# Editing a minibinder against Csm2

The target is Csm2 from Anaeromassilibacillus, a protein of the CRISPR Cms complex. Its site is mostly helical, mixes aromatic and charged side chains, and is bordered by loops.

Target sequence: MASDWKDALGGLIGKTPEEVARTQRQPAGQKASSGKEPPAFFSRDDYVDLADQCMQRLGRPSKNKWNKENEIKRNYGELTSSQMRNLFALVTRLYNRVTIGGEITPADIGSIKVRMVYDAGRKADVQSFLQESGLLRGLDFIGTDKGRFLRYARYMEALVAYHYYYTDKKD

The starting binder has 64 residues and three helices: MPSPRRRIARKAIKWIKSRARLERELEAEGDEELIYVLPSSLLEELFEAEEREERAEEEEERER

The two are predicted to dock like this:
Amino acid sequence: MASDWKDALGGLIGKTPEEVARTQRQPAGQKASSGKEPPAFFSRDDYVDLADQCMQRLGRPSKNKWNKENEIKRNYGELTSSQMRNLFALVTRLYNRVTIGGEITPADIGSIKVRMVYDAGRKADVQSFLQESGLLRGLDFIGTDKGRFLRYARYMEALVAYHYYYTDKKD
Amino acid sequence: MPSPRRRIARKAIKWIKSRARLERELEAEGDEELIYVLPSSLLEELFEAEEREERAEEEEERER
């Protein structure tokens, strides 16, 4: 079950008190799900393949093919190479700190989340990327755990590499 | 022929896959602490290659 924080906020606005109460209460007989499962890339050994699959789903196929490789290039709209670089930069300083034995604080993760939410609010293609990849929701599962943060960063690194690989960049 | 950018991205992906394999091997051997010291990224090489292409394009325009 994907988390849609914008719809959750919008759903509360404009509803009657009865509607709000009903949506917060789960009827008997329905499977209650919190949607609190970590994104799969945290636990899967094949998380690099998950990144590949994510970027293939996100990109719109281009009619341009590379002659000798017969590969279909993809269009990512406003999710440009520069935008990907800027998003990855949000995690690289903390990543480097962890690899030399430094610690993670909740504020470190909170800072990344605030900036990602801001970028997602400005560009729909960034929002789609952060939602489809699980990167935005994934921040809620890191806490101060260095192992989870390293996996998060390495998964994001793979996403960036596949974006560079697939994108249909003009001259 | 693939663009230089795509070739560099392919090299980075190959390296990332190799690192992921090493992570699994270290975990299986009980050496999970060594996973933290594995090199972070080759994406800087990708970014530098893109910057060199941009710089070369600027020089070409100036020399026209």
């Amino acid at each position: 079950m994907a988390s849609d924080w914008k719809d959750a906020l919008g759903g509360l606005i404009g509803k009657t008190p009865e509607e709000v109460a009903r949506t917060q209460r789960q009827p008997a007989g329905q499977k209650a799900s919190s949607g609190k499962e970590p994104p799969a890339f945290f636990s899967r050994d094949d998380y690099v393949d998950l990144a590949d699959q994510c970027m293939q789903r996100l990109g719109r196929p281009s009619k341009n093919k590379w002659n000798k490789e017969n590969e279909i290039k993809r269009n990512y709209g406003e999710l440009t190479s520069s935008q990907m670089r800027n998003l990855f930069a949000l995690v690289t300083r903390l990543y480097n700190r962890v690899t030399i034995g430094g610690e993670i604080t909740p504020a470190d993760i909170g800072s990344i989340k605030v900036r990602m939410v801001y970028d997602a609010g400005r560009k729909a293609d960034v929002q789609s990327f952060l939602q489809e990849s699980g990167l935005l929701r994934g921040l809620d599962f890191i806490g101060t755990d260095k192992g989870r943060f390293l996996r998060y960063a390495r998964y994001m690194e793979a996403l960036v590499a596949y974006h560079y690989y697939y994108t249909d960049k003009k001259d | 022929m693939p663009s230089p950018r795509r070739r560099i991205a392919r090299k980075a992906i190959k390296w990332i896959k190799s690192r992921a394999r090493l992570e699994r091997e270290l975990e299986a051997e009980g050496d999970e602490e060594l996973i933290y010291v594995l090199p972070s990224s080759l994406l800087e090489e990708l970014f530098e290659a893109e910057e060199r292409e941009e710089r070369a394009e600027e020089e070409e325009e100036r020399e026209r």

All structures and effects on binding here come from a model's predictions, not from measurements. Each step edits the binder and is compared with the working design, the best one so far.

## Step 1: S3E

What does a charge do at S3, a helix 1 residue with no steady target contact? The edit is predicted to be harmless but no help. E3 forms a salt bridge with target K73, perhaps too exposed to count, and is not kept.

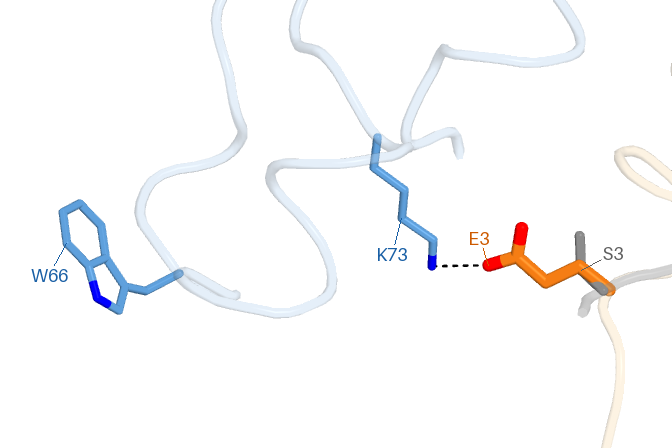
S3E near target W66 and K73, with the old side chain gray, the new one orange and target residues blue. The close-ups each come from a single predicted structure, whose polar contacts are dashed; the text counts only contacts that most of the models share.

## Step 2: R6Y

In helix 1, R6 pairs with target E71 and lies against K73 and Y165. Can tyrosine stand in? The modelled interaction is about the same. Y6 keeps the packing and hydrogen-bonds to E71, so the charge seems dispensable. R6 stays.

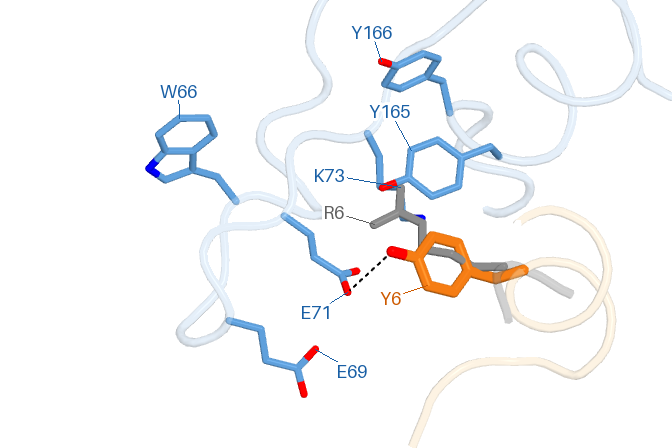
R6Y with target E71, K73 and Y165.

## Step 3: I16M and R24A

On helix 1, I16 touches target V48, E157 and A158, while R24 touches D45. How do methionine and alanine compare? They are predicted to improve binding, and both enter the working design. M16 also reaches target A161, and A24 still meets D45. Flexible methionine may fill the space better, though neither edit is tried alone.

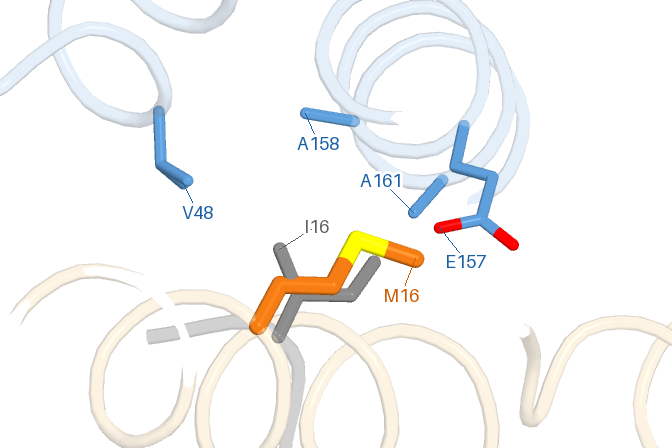
I16M with target V48, E157, A158 and A161.

## Step 4: R6Y

R6 still contacts target E71 and Y165. Does tyrosine behave differently here? Predicted binding hardly moves. Y6 touches only Y165, again suggesting that the salt bridge matters little, and is set aside.

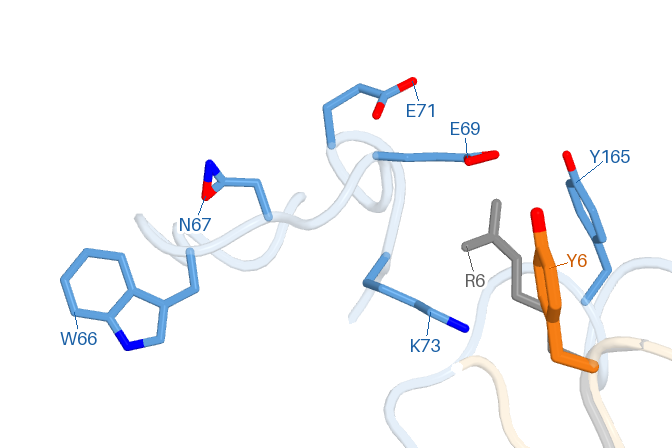
R6Y with target E71 and Y165.

## Step 5: M16Q

Can polar glutamine replace M16 against target V48, E157, A158 and A161? The swap is predicted to be harmless. Q16 loses A161 but hydrogen-bonds to the backbone of E157 and A158, which may compensate. M16 remains.

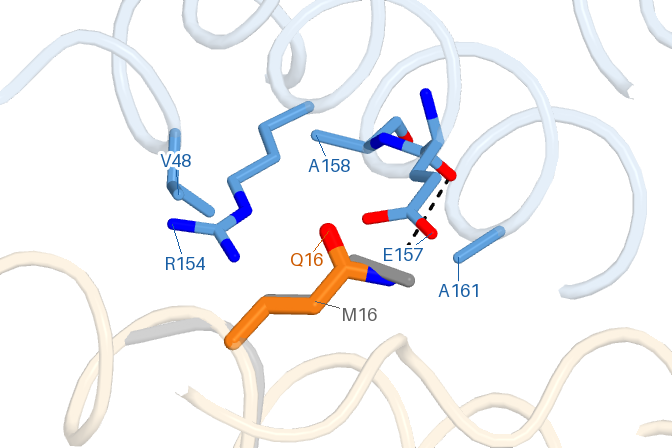
M16Q with target V48, E157, A158 and A161.

## Step 6: R6Y, Y36D, S40N and F47D

Besides R6, this step changes helix 2's Y36 (on target V98, K146 and L150), the loop's S40 (on Y95) and helix 3's F47 (on R85, F88, V160 and Y164). What follows? The modelled interaction gets weaker. D36 only grazes the target, and D47 trades its packing for polar bonds to R85 and Y164. Losing the aromatic rings is a plausible cause.

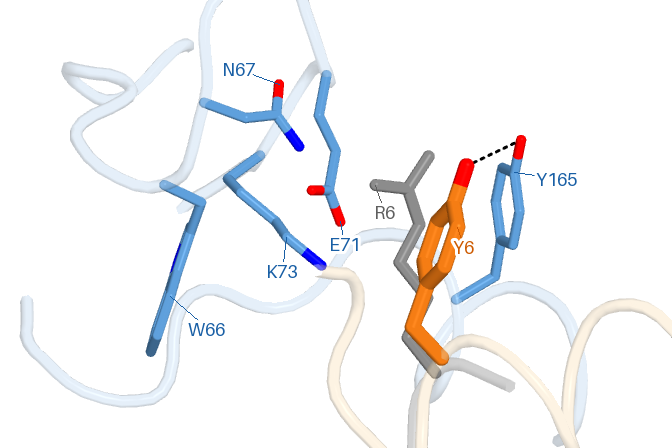
R6Y with target E71 and Y165.

## Step 7: E50N

E50 in helix 3 forms a salt bridge with target R85 and a hydrogen bond with Y164. What if it becomes shorter and neutral? The edit is predicted to be helpful and is carried forward. N50 simply rests on Y164, so the contacts do not explain the gain.

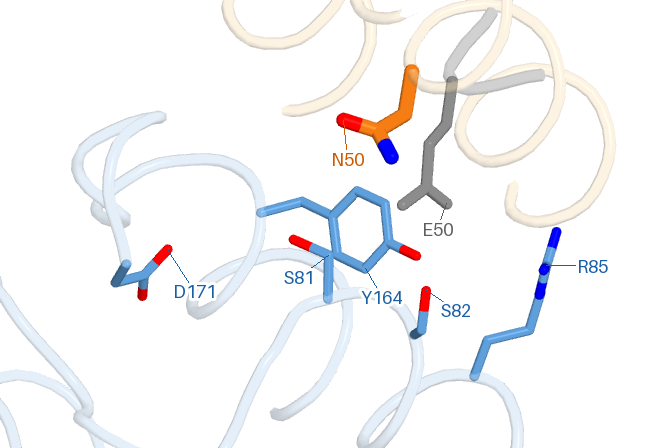
E50N with target R85 and Y164.

## Step 8: R6L, E23W, Y36A and L46V

R6 touches target Y165, E23 bonds to Y47 and R154, Y36 lies on L150, and L46 meets Y164. Can all become hydrophobic or smaller? The set is predicted to impair binding severely, and the model cannot place the binder reliably. Losing E23's polar bonds and Y36's ring may contribute.

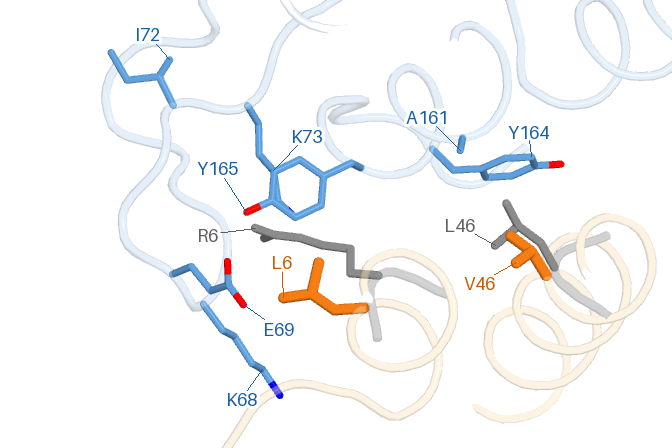
R6L and L46V with target K73, Y164 and Y165.

## Step 9: I13F, M16E, A20T and E57N

I13 sits on target A161, Y162 and Y165, M16 beside E157, and A20 on Y47, while E57 pairs with K169. How does this combination fare? It is predicted to be very harmful, leaving no trustworthy pose. F13 may crowd its site, or target E157 may repel E16.

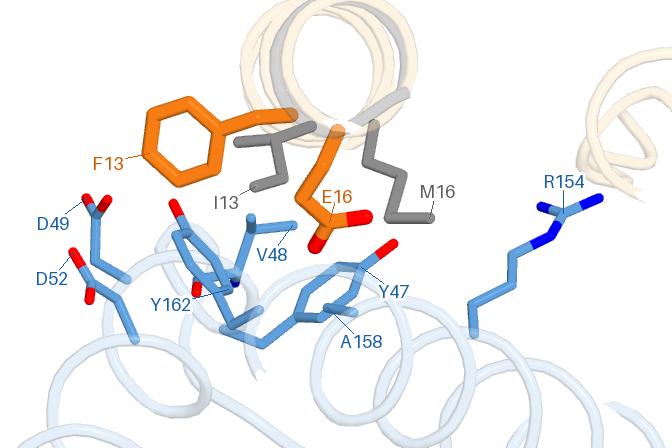
M16E and I13F laid onto the earlier pose, with target V48, A158 and Y162.

## Step 10: R6Y and S40Y

R6 contacts target Y165, and S40 just brushes Y95 and E157. Do tyrosines suit both spots? Predicted binding weakens, although Y6 meets Y165 and Y40 meets Y95. R6Y alone was neutral earlier, so suspicion falls on the bulk at 40.

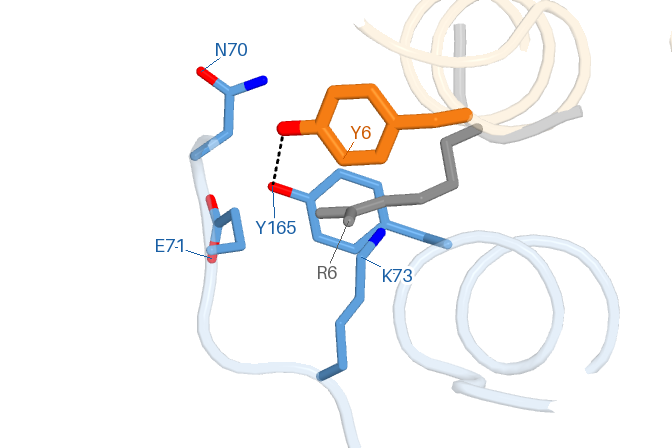
R6Y with target E71 and Y165, the old binder laid onto the new pose.

## Step 11: S41N and L43Y

The loop's S41 hydrogen-bonds to target E157, and helix 3's L43 nestles against F88, E157 and V160. Is there room for larger residues? The modelled interaction gets much weaker. N41 loses steady contact, Y43 loses V160, and binder F47 leaves target Y164, suggesting a tight fit disturbed.

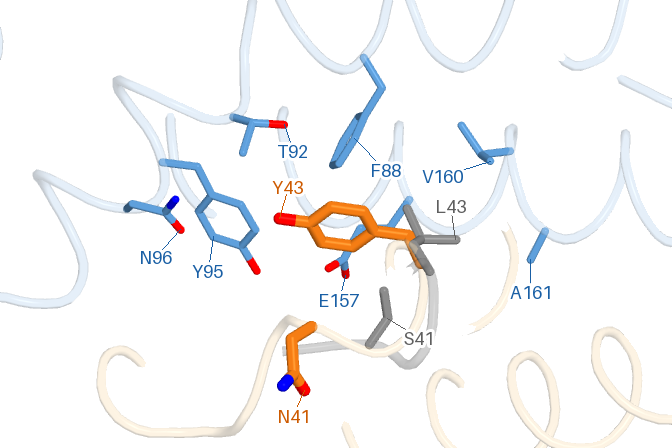
L43Y and S41N with target F88, E157 and V160.

## Step 12: S3E

S3 still has no steady partner. Does glutamate matter now? No real change is predicted. E3 again pairs with target K73, apparently to little effect, and is left out.

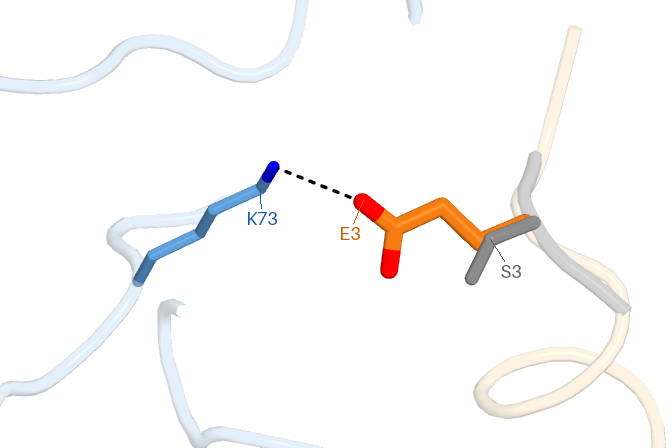
S3E with target K73.

## Step 13: R6Y, M16L, Y36A and S40F

R6 touches target Y165, M16 spans V48 to A161, Y36 covers V98, K146 and L150, and S40 skims Y95. What does redistributing their bulk do? It is predicted to be harmful. F40 gains packing on target F88, but L16 loses V48 and A161 and A36 hardly reaches the target, losses that may outweigh it.

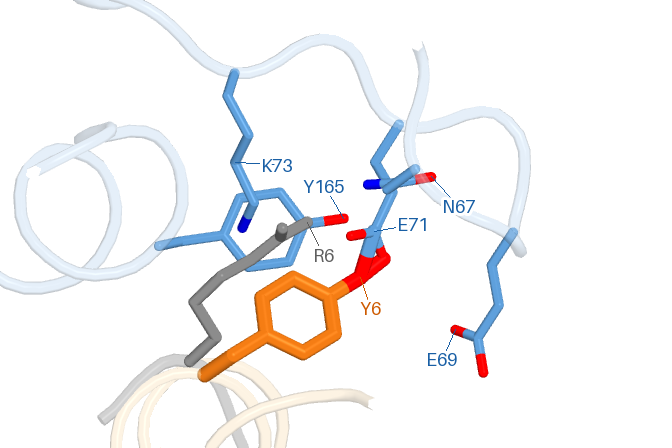
R6Y with target E71 and Y165, the old binder laid onto the new pose.

## Step 14: S3E, R5V, E27R and E54K

S3 and helix 3's E54 lack steady partners. In helix 1, R5 bonds to the backbone of target Y164 and T167, and E27 sits near acidic D45. What happens when their charges change? The modelled interaction gets stronger, and all four edits join the working design.

R27 now pairs with target D45, and K54 with D171 and S82. E3 and V5 make little or no contact, while binder M1 settles on target Y164 and T167. Better charge matching is a likely reason, though neither reversal is isolated.

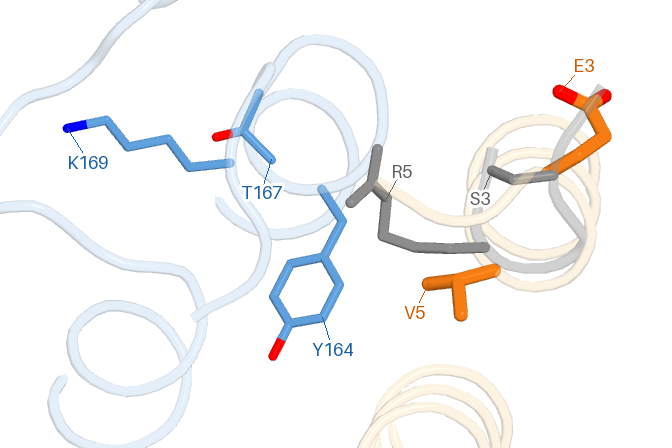
R5V and S3E with target Y164, T167 and K169.

## Step 15: R6Y and S40Y

With R6 on target E71 and Y165, and S40 grazing Y95, how do the tyrosines fare now? They are predicted to impair binding. Y6 leans on the target's N67–E69 loop, Y40 touches Y95, and binder M1 loses its contacts. Either that shift or the larger loop residue could be responsible.

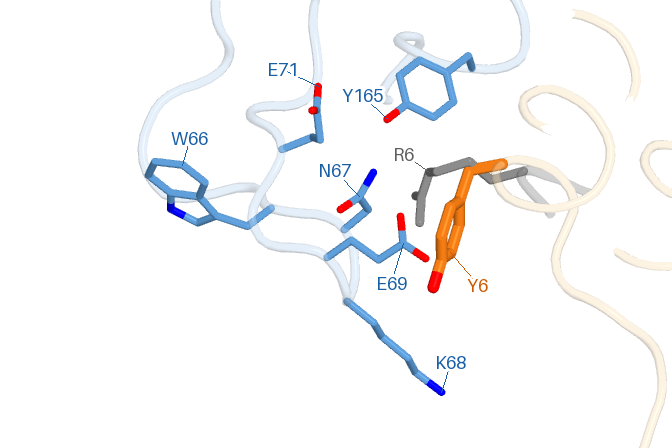
R6Y with target N67, K68, E69 and Y165.

## Step 16: R6W, I13V, R27D and S41R

R6 pairs with target E71, I13 reaches Y165, R27 pairs with D45, and S41 bonds to E157. Can these be exchanged? Modelled binding declines. W6 lies along target N67–E69, V13 no longer reaches Y165, and D27 and R41 lose steady contact. Any of these losses could contribute.

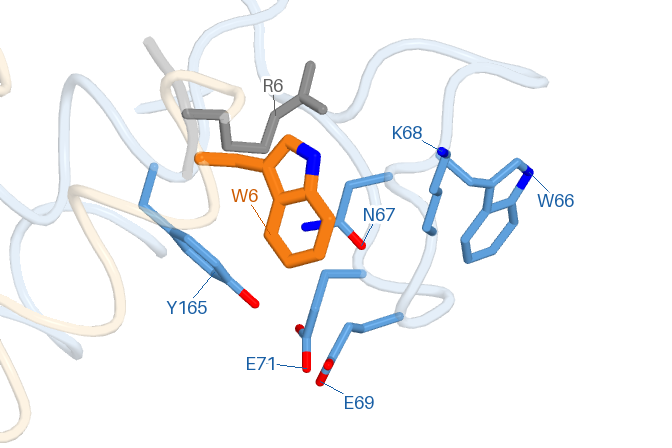
R6W with target N67, K68, E69 and Y165.

## Step 17: S40Y and E51D

S40 lightly touches target Y95 and E157, and helix 3's E51 pairs with R85. What about a ring and a shorter acid? The pair is predicted to be harmful. D51 keeps the salt bridge, Y40 scarcely touches E157, and binder M1 disengages. Position 40 is again the likelier cause.

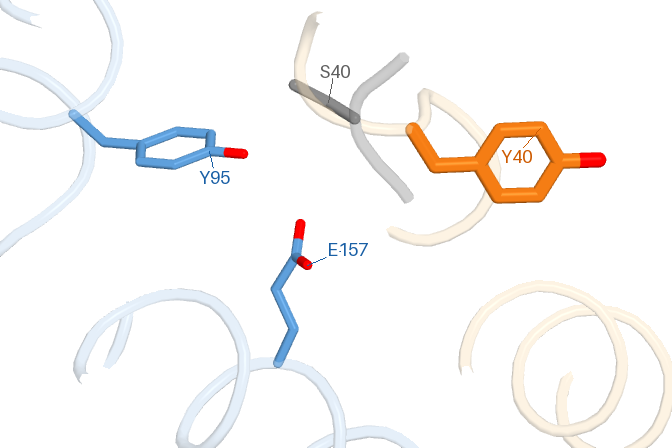
S40Y with target Y95 and E157.

## Step 18: M1Y, E23L, S41P and L46V

M1 and L46 rest on target Y164, E23 bonds to Y47, R151 and R154, and S41 to E157. Do these positions accept new side chains? Predicted binding falls sharply. Y1 and V46 still touch Y164, but L23 merely rests on R154 and P41 loses steady contact. The missing polar bonds probably matter.

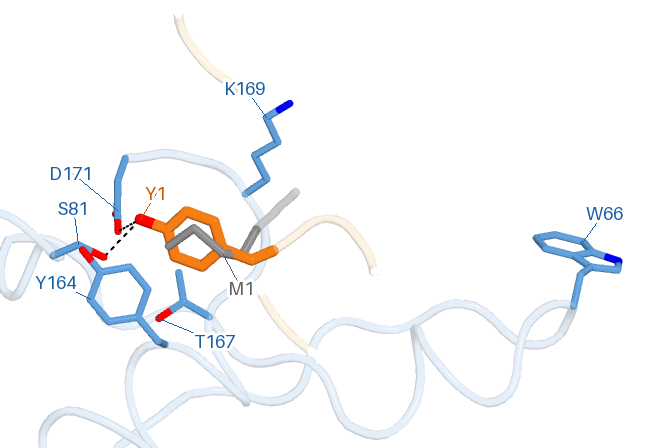
M1Y with target S81, Y164 and T167.

## Step 19: R6Q and E57L

R6 forms a salt bridge with target E71, as E57 does with K170. Are they needed? Removing both is predicted to be harmless, with no gain. Q6 touches target N67 and Y165, L57 has no steady contact, and binder R7 pairs with target E69. These outer charges seem replaceable, and the working design stands.

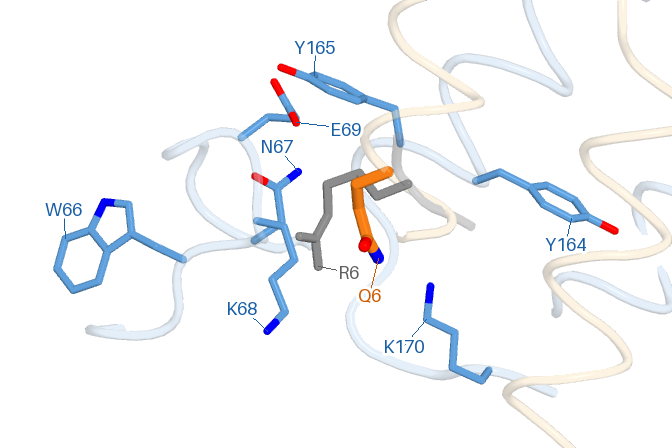
R6Q with target N67 and Y165.

## The resulting design

The best design, from step 14, carries S3E, R5V, I16M, R24A, E27R, E50N and E54K. It is predicted to bind far better than the start, with a confidently modelled interface.

Its sequence: MPEPVRRIARKAIKWMKSRARLEAELRAEGDEELIYVLPSSLLEELFEANEREKRAEEEEERER

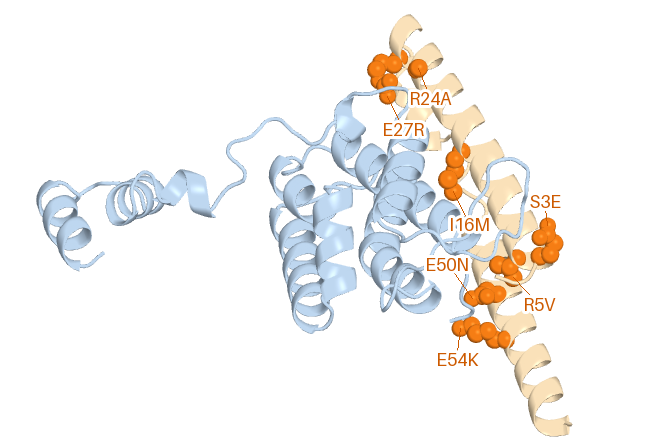
The final complex, target pale blue and binder pale orange, with side chains that differ from the start as orange spheres.

## What this target wants

The predictions favor hydrophobic packing along the target's A158–Y165 stretch and at F88, supplied by binder I13, M16, L43, L46 and F47, with Y36 covering target V98 and L150. Position 16 also accepts glutamine.

Around this core, they favor an acid at binder 23 for target Y47, R151 and R154, and a small hydrogen-bonding serine at 41 for E157. Asparagine beats glutamate at 50, and positive residues at 27 and 54 appear to suit target D45 and D171. Binder positions 3, 6 and 57 look tolerant, and extra salt bridges at the rim promise little.

The predictions argue against enlarging S40 or L43, replacing E23 or S41, and removing the rings at 36 and 47. Those edits all came in combinations, so their individual costs remain inferences.